Reading nanobody variants against a DUF3828 protein

The target is a DUF3828 domain-containing protein from Erwiniaceae.

Target sequence: MKKWLLMLVTAIVAFGATAAEHNNDPQSTSLAFYNWYLTALSKEESPIDEHDPLLNEYVTQRLLQKINLLIKSPDGMDDDYFLQDQDYSDGWVNNVSVSRFTYNGKRAAGDVTLGRDPSDRQHLLVTLVHERDGWKIDEVQPESSER

Starting nanobody, numbered sequentially rather than by an antibody scheme: EVQLVESGGGLVQPGGSLRLSCAASGFRFLGFYIIHWVRRAPGKGEELVARIRPYIGLTYYADSVKGRFTISADISKNTAYLQMNSLRVEDTAVYYCARPANRSGSGSGGDRGFHWGQGTLVTVSS

In silico complex, binder last:
């Protein structure tokens, strides 16, 4: 089902707007991406399967191509790549937090936490690369919930 | 709670047809969910029969069933189907639908299992 949550009340800011001001650093990019991504999932959309053009604003072409190959491979892809799990939780929507990120040249990595409830949180290690038009997500890995 | 409930099994003659259903609850057929049909014949291990990613309709089939079986899904009913045509005696088995288990909560790199239904028996005999 494609609810055009392009009709989000705040989506007026999204006319010609990407996360442009938020692409200046990896924390802002990661926060904006996950808020957008979880909202899309909550409206029964699948940005990966629908090739949503906003993915190109947040995610490297390298990673998008990798994800597409994994989905079509004989082993397939068991999880939503960006969630590192089969499903999102309603408690994650609008409950994203990001750590300070560690930089190494044009790469940065840090923690993204989905959700507030300790029994219903997802912890991710997110790596970004600084490209000409801003920081973009280049890898996502699961982390222990014990942090 | 993820639950998968199979139905539609029964006794059929060789060359006949059956349609199995897998009704899912506790999750919706959106995003990356993959539904598997797996069968276990008497005295044999598990065999993947077919799988589908319901959201985009991407399917895979075991060679033993290609051209005879069709997997499909109805997102609005949260139900997957296995249409079995040209049935053979060697198709006799208990058929299960299954979905990979979530990794959340296993963060130390533990084993990934499946959510399984209870199965439905298909018997093909003259």
């Amino acid at each position: 089902m494609k609810k055009w949550l392009l009709m989000l009340v705040t989506a007026i800011v999204a006319f010609g707007a990407t996360a442009a001001e938020h692409n200046n650093d990896p924390q802002s990019t990661s926060l904006a991406f996950y808020n957008w991504y979880l909202t899309a999932l909550s409206k029964e959309e699948s940005p990966i399967d629908e090739h949503d053009p906003l993915l190109n604003e947040y995610v490297t072409q390298r990673l998008l191509q990798k994800i597409n190959l994994l989905i079509k491979s004989p082993d397939g892809m068991d999880d939503d790549y960006f969630l590192q799990d089969q499903d999102y939780s309603d408690g994650w929507v609008n409950n994203v937090s990001v750590s300070r990120f560690t930089y190494n040249g044009k790469r940065a990595a840090g923690d993204v936490t989905l959700g507030r409830d300790p029994s219903d949180r997802q912890h991710l290690l997110v790596t970004l690369v600084h490209e000409r038009d801003g920081w973009k997500i280049d890898e996502v890995q699961p982390e222990s919930s014990e942090r | 709670e993820v639950q998968l409930v199979e139905s539609g099994g029964g006794l059929v003659q060789p060359g006949g047809s059956l349609r199995l259903s897998c009704a899912a609850s506790g999750f919706r057929f959106l995003g990356f969910y993959i539904i598997h049909w797996v069968r276990r014949a008497p005295g044999k291990g598990e065999e993947l029969v077919a799988r589908i990613r319901p959201y985009i309709g991407l399917t895979y089939y075991a060679d033993s069933v290609k051209g005879r079986f069709t997997i499909s899904a109805d997102i609005s009913k949260n139900t997957a189907y296995l249409q079995m045509n040209s049935l053979r005696v060697e198709d006799t088995a208990v058929y299960y639908c299954a979905r990979p288990a979530n990794r959340s909560g296993s963060g130390s790199g533990g084993d990934r299992g499946f959510h399984w239904g209870q199965g439905t028996l298909v018997t093909v005999s003259s």

All structures and binding effects here are computed estimates that only experiments could confirm.

Problem 1. The starting nanobody is the first reference. What does P100L, in its CDR3 loop, do?

Solution. The variant is predicted to bind far more tightly and becomes the reference. Pro100 only grazes target Asp78 and Gln86, whereas Leu100 hydrogen-bonds to Gln86 through its backbone. Binder Arg51 and Arg103 also gain hydrogen bonds to the target backbone. Removing proline's rigid ring may help, as may leucine's particular shape.

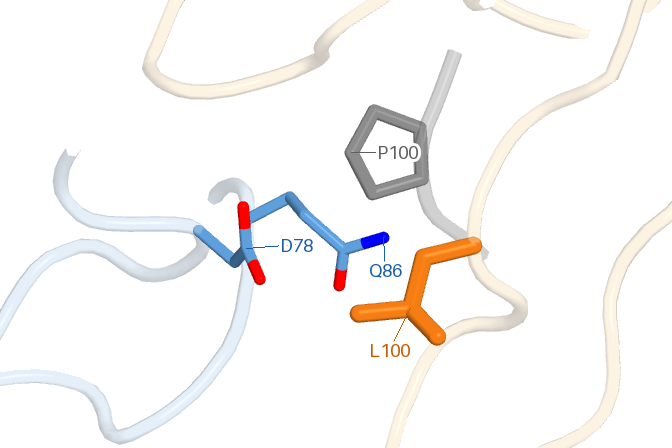
P100L beside target Asp78 and Gln86, with the old side chain gray, the new one orange and target residues blue. These views use one predicted model apiece and draw its polar contacts as dashes; the text counts only contacts that most of the models share.

Problem 2. How does G31T in CDR1 fare together with R99S and R103H in CDR3?

Solution. The variant comes out far behind in the prediction, with no reliable bound structure. In the reference, Gly31 and Arg99 hardly reach the target, but Arg103 forms a salt bridge with target Asp79, hydrogen-bonds to Gln84 and Asp85, and rests on Pro142. Losing that arginine is a plausible cause, though the three changes cannot be separated.

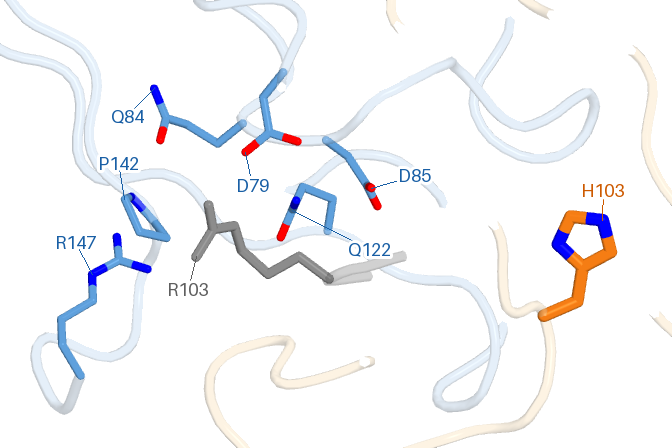
R103H overlaid on the reference pose, near target Asp79, Gln84, Asp85 and Pro142.

Problem 3. What follows from R53N in CDR2?

Solution. The modelled interaction gets much weaker, and the binder cannot be placed with confidence. Arg53 forms a salt bridge with target Asp49, which the shorter, uncharged asparagine presumably cannot make up for.

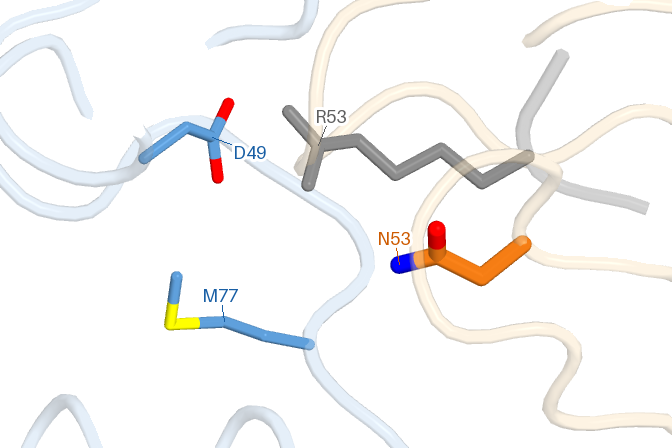
R53N near target Asp49 and Met77.

Problem 4. What is the effect of L100T in CDR3?

Solution. It is predicted to be strongly deleterious, leaving no dependable pose. Threonine has the same backbone groups that let Leu100 bond to target Gln86, so the side chain seems to matter too. Its polarity or its branching next to the backbone may suit this loop poorly.

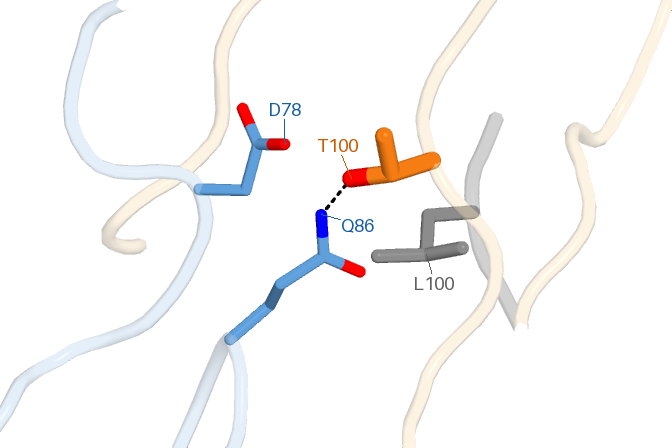
L100T beside target Asp78 and Gln86.

Problem 5. How does R112H in CDR3 compare with the reference?

Solution. It is predicted to bind far more weakly. Arg112 forms salt bridges with target Asp79 and Asp85, while His112 merely brushes Asp79 and Gln86. Binder Arg103 also loses contacts with target Asp85 and Pro142. Histidine, shorter and mostly uncharged, is probably a poor match for this acidic patch.

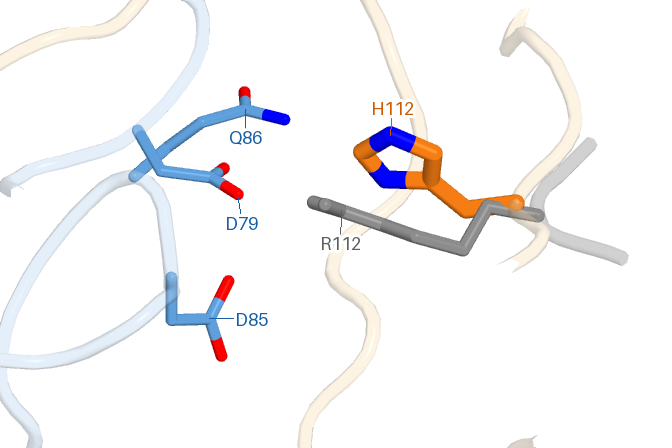
R112H with target Asp79, Asp85 and Gln86.

Problem 6. What happens with R103Y in CDR3?

Solution. This variant falls behind in the prediction. Tyr103 still lies against target Pro142 but lacks arginine's salt bridge to Asp79 and hydrogen bonds to Gln84 and Asp85. Neighbouring binder Ser104 loses contacts too. Packing alone appears unable to replace the polar network.

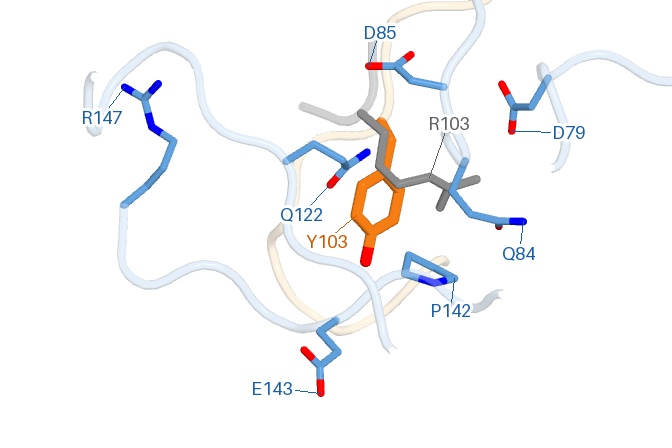
R103Y among target Asp79, Gln84, Asp85 and Pro142.

Problem 7. What does I34W in CDR1 do?

Solution. The modelled interaction gets stronger, and this variant becomes the reference. Ile34 rests against target Asp78; Trp34 instead lies on Gly76 and hydrogen-bonds to the backbone of Met77. Its broad ring and NH group may suit this target loop well enough to outweigh contacts lost at binder Ser104 and Gly105.

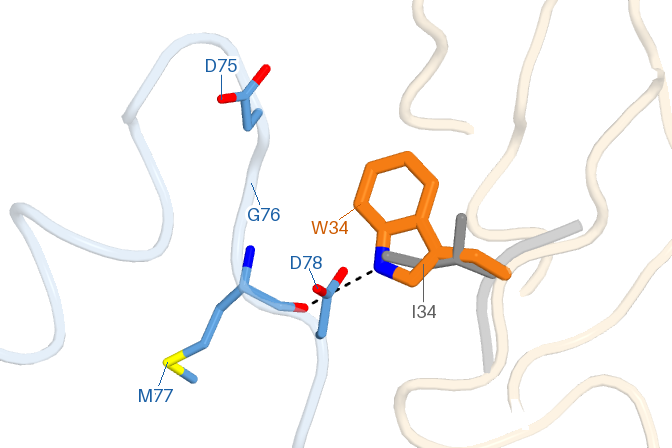
I34W alongside target Gly76, Met77 and Asp78.

Problem 8. How does F32V in CDR1 fare?

Solution. Predicted binding is much weaker. Phe32 nestles among target Ile48, Met77, Asp79, Asp80 and Gln86, and its backbone bonds to that of Gln86. Val32 only skims Gln86 and Asp87. The binder shifts, bringing its Tyr33 against target Met77, Asp79 and Asp80, which suggests that valine is too small to fill this site.

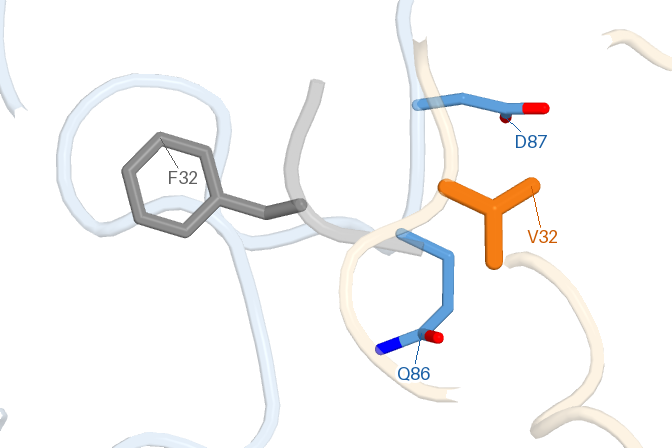
F32V near target Gln86 and Asp87, with the old binder overlaid on the new pose.

Problem 9. What is the effect of Y33K in CDR1?

Solution. The change is predicted to be deleterious. Tyr33 lies against target Gln86 and Asp87. Lys33 gains a salt bridge with Asp87, but binder Phe32 and Leu100 both lose their backbone hydrogen bonds to target Gln86. The new charge pair apparently does not repay that disruption.

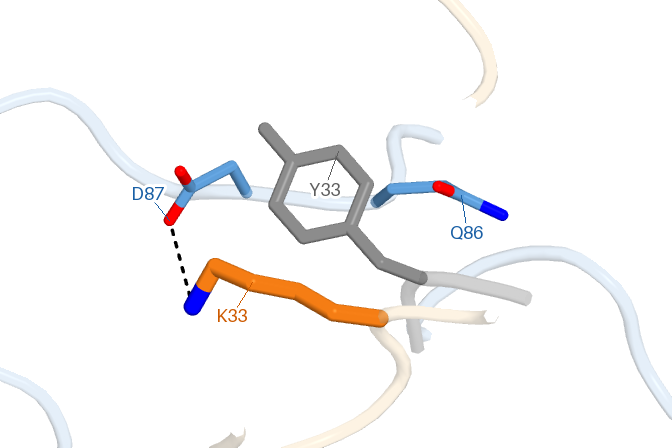
Y33K beside target Gln86 and Asp87.

Problem 10. What happens when Y55H in CDR2 joins S104E and R112T in CDR3?

Solution. The prediction puts this variant far behind, without a trustworthy pose. In the reference, Tyr55 bonds to the backbone of target Glu44 and touches Ser46, binder Ser104 has no stable contact, and binder Arg112 pairs with target Asp79 and Asp85. Removing a positive charge and adding a negative one probably suits this acidic surface badly, but no single change can be blamed.

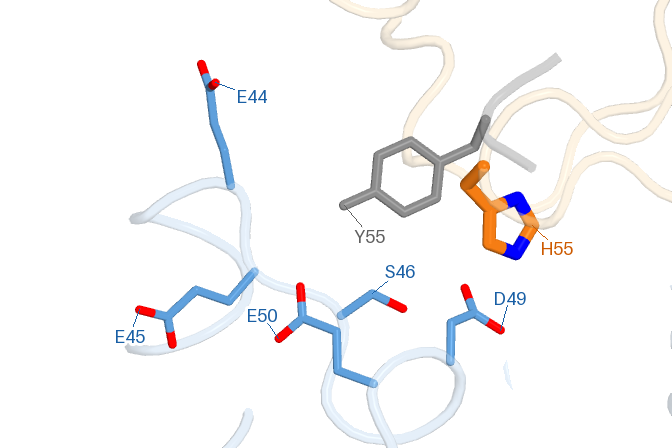
Y55H near target Glu44, Ser46 and Asp49.

Problem 11. How does G31L in CDR1 compare with the reference?

Solution. It is predicted to bind more weakly. Gly31 scarcely meets the target, whereas Leu31 packs against target Leu41, Asp87 and Tyr88, and binder Ser104 gains contacts as well. These gains do not explain the result; the loop may need glycine's backbone freedom.

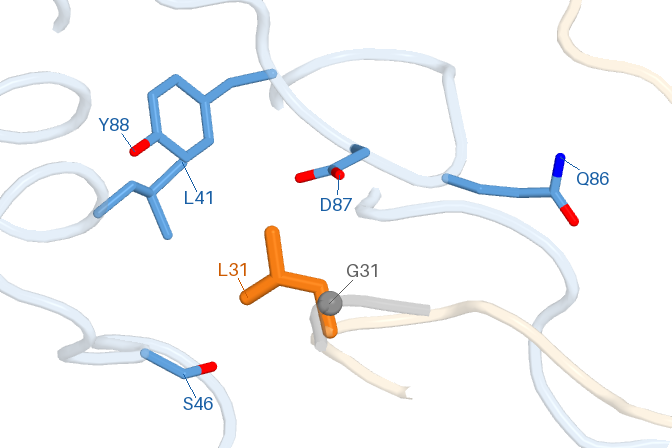
G31L with target Leu41, Asp87 and Tyr88.

Problem 12. What follows from G105E in CDR3?

Solution. The change is predicted to be neutral and is not kept. Gly105 lightly touches target Arg121, Gln122 and His123, and Glu105 finds no lasting partner. Binder Asn102 trades a hydrogen bond to target Asp85 for one to Gln86, perhaps an even exchange.

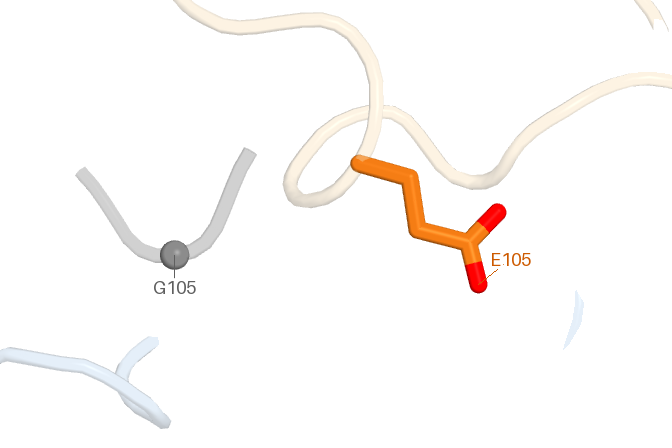
G105E with the old binder overlaid on the new pose and no target residue close enough to draw.

Problem 13. What does Y33Q in CDR1 do?

Solution. The modelled interaction gets weaker. Gln33 hydrogen-bonds to target Asp87 but gives up tyrosine's packing against Gln86 and Asp87, and binder Asn102 loses its bond to target Asp85. As with lysine, a polar contact seems worth less here than the flat ring.

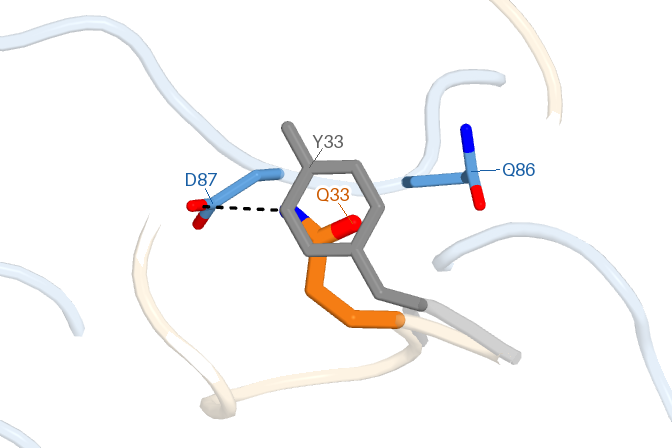
Y33Q beside target Gln86 and Asp87.

Problem 14. How does S108M in CDR3 fare?

Solution. It comes out about level in the prediction, so the reference stands. Ser108 grazes target Pro142 and Glu143, and Met108 grazes Glu143 and Ser144. Neither seems engaged enough to matter.

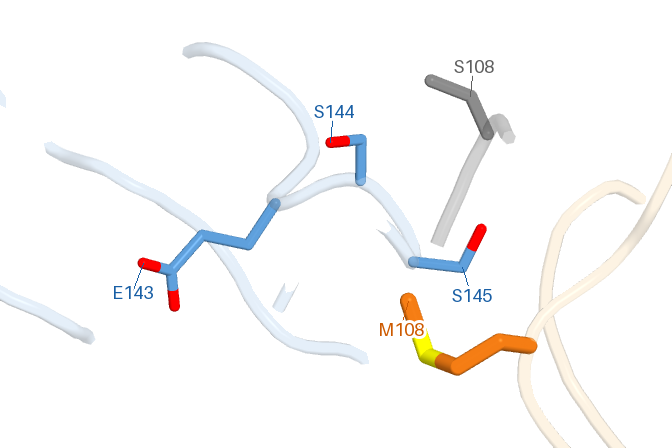
S108M near target Glu143 and Ser144, with the old binder overlaid on the new pose.

Problem 15. What is the effect of G107Y in CDR3?

Solution. Predicted binding is essentially unchanged, and the reference stays. Gly107 has no persistent contact, and even the large Tyr107 only just reaches target Ser144, suggesting that this position lies at the rim of the interface.

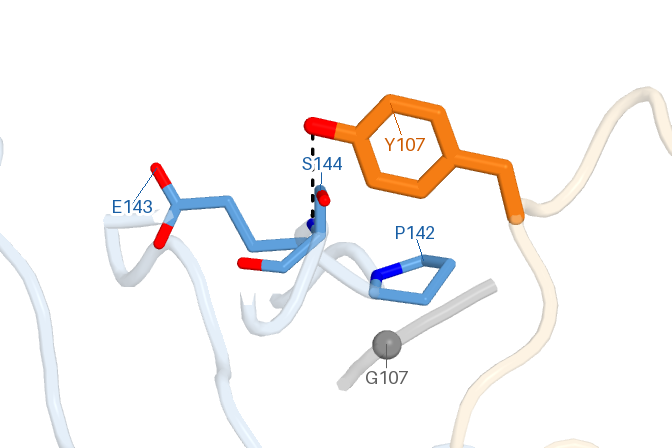
G107Y near target Pro142, Glu143 and Ser144, with the old binder overlaid on the new pose.

Problem 16. What happens with L30F in CDR1 plus A101R and N102S in CDR3?

Solution. The variant comes out ahead in the prediction and becomes the reference. Leu30 only brushes target Glu44, whereas Phe30 packs against Leu41, Glu44 and Asp87. Binder position 101 stays marginal, and Ser102 gives up asparagine's hydrogen bond to target Asp85. Binder Arg28 gains a salt bridge with target Asp87, and binder Ser104 a backbone hydrogen bond to Asp85. The added ring may contribute, but no variant tests it alone.

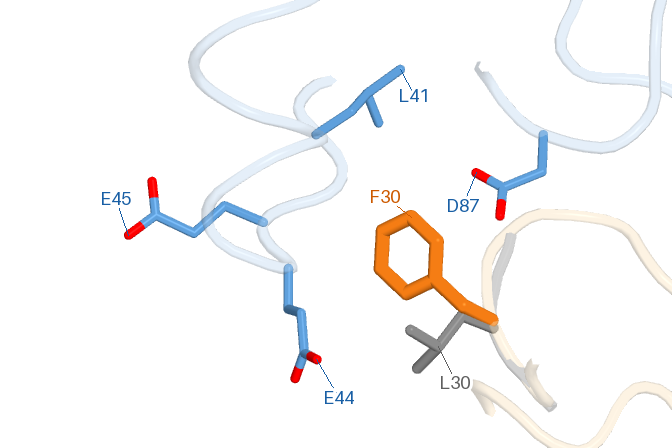
L30F among target Leu41, Glu44 and Asp87.

Problem 17. What does L100I in CDR3 do?

Solution. The modelled interaction gets much weaker. Leu100 rests on target Asp78 and bonds to Gln86, while Ile100 holds no stable contact. The pose moves, and binder Phe30 and Arg103 lose contacts. Isoleucine is as hydrophobic as leucine but, like threonine, branches next to the backbone, so shape is the likelier cause.

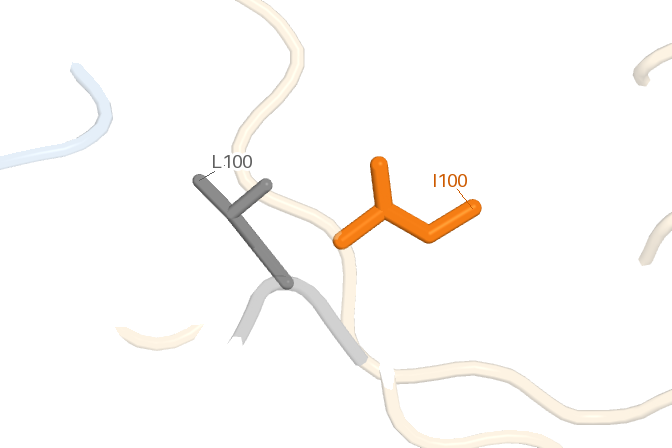
L100I with the old binder overlaid on the new pose and no target residue close enough to draw.

The best design overall carries L30F, I34W, P100L, A101R and N102S. It is predicted to bind far more tightly than the start, with a confidently modelled interface.

Final sequence: EVQLVESGGGLVQPGGSLRLSCAASGFRFFGFYWIHWVRRAPGKGEELVARIRPYIGLTYYADSVKGRFTISADISKNTAYLQMNSLRVEDTAVYYCARLRSRSGSGSGGDRGFHWGQGTLVTVSS

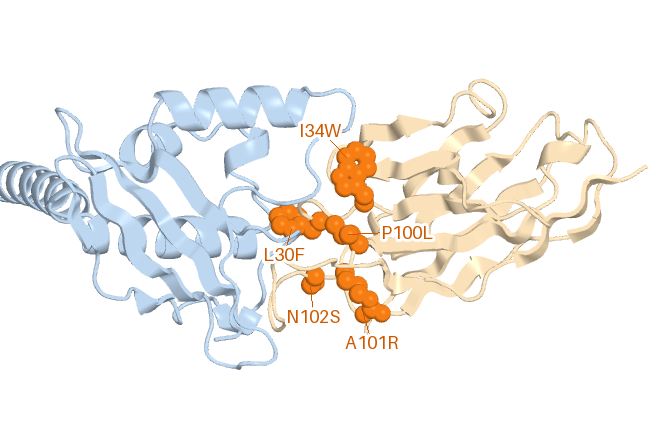
The final complex, with the target pale blue, the binder pale orange and side chains that differ from the start as orange spheres.

The predictions favor a binder that meets this target's acidic surface with arginines: Arg53 facing target Asp49, Arg103 facing Asp79, and Arg112 facing Asp79 and Asp85. They also favor aromatic side chains in CDR1, with Phe32 against target Ile48 and Met77, Tyr33 over Gln86 and Asp87, and Trp34 along Gly76 and Met77. Binder Phe30 fits that pattern, though it is supported only as part of a combination. Leucine is the preferred residue of those tried at binder position 100, where its backbone bonds to target Gln86.

In the binder, the predictions argue against replacing those arginines, shrinking Phe32, trading Tyr33 for a flexible polar side chain, putting leucine at position 31, or using proline, threonine or isoleucine at position 100. The changes tried at positions 105, 107 and 108 make little predicted difference.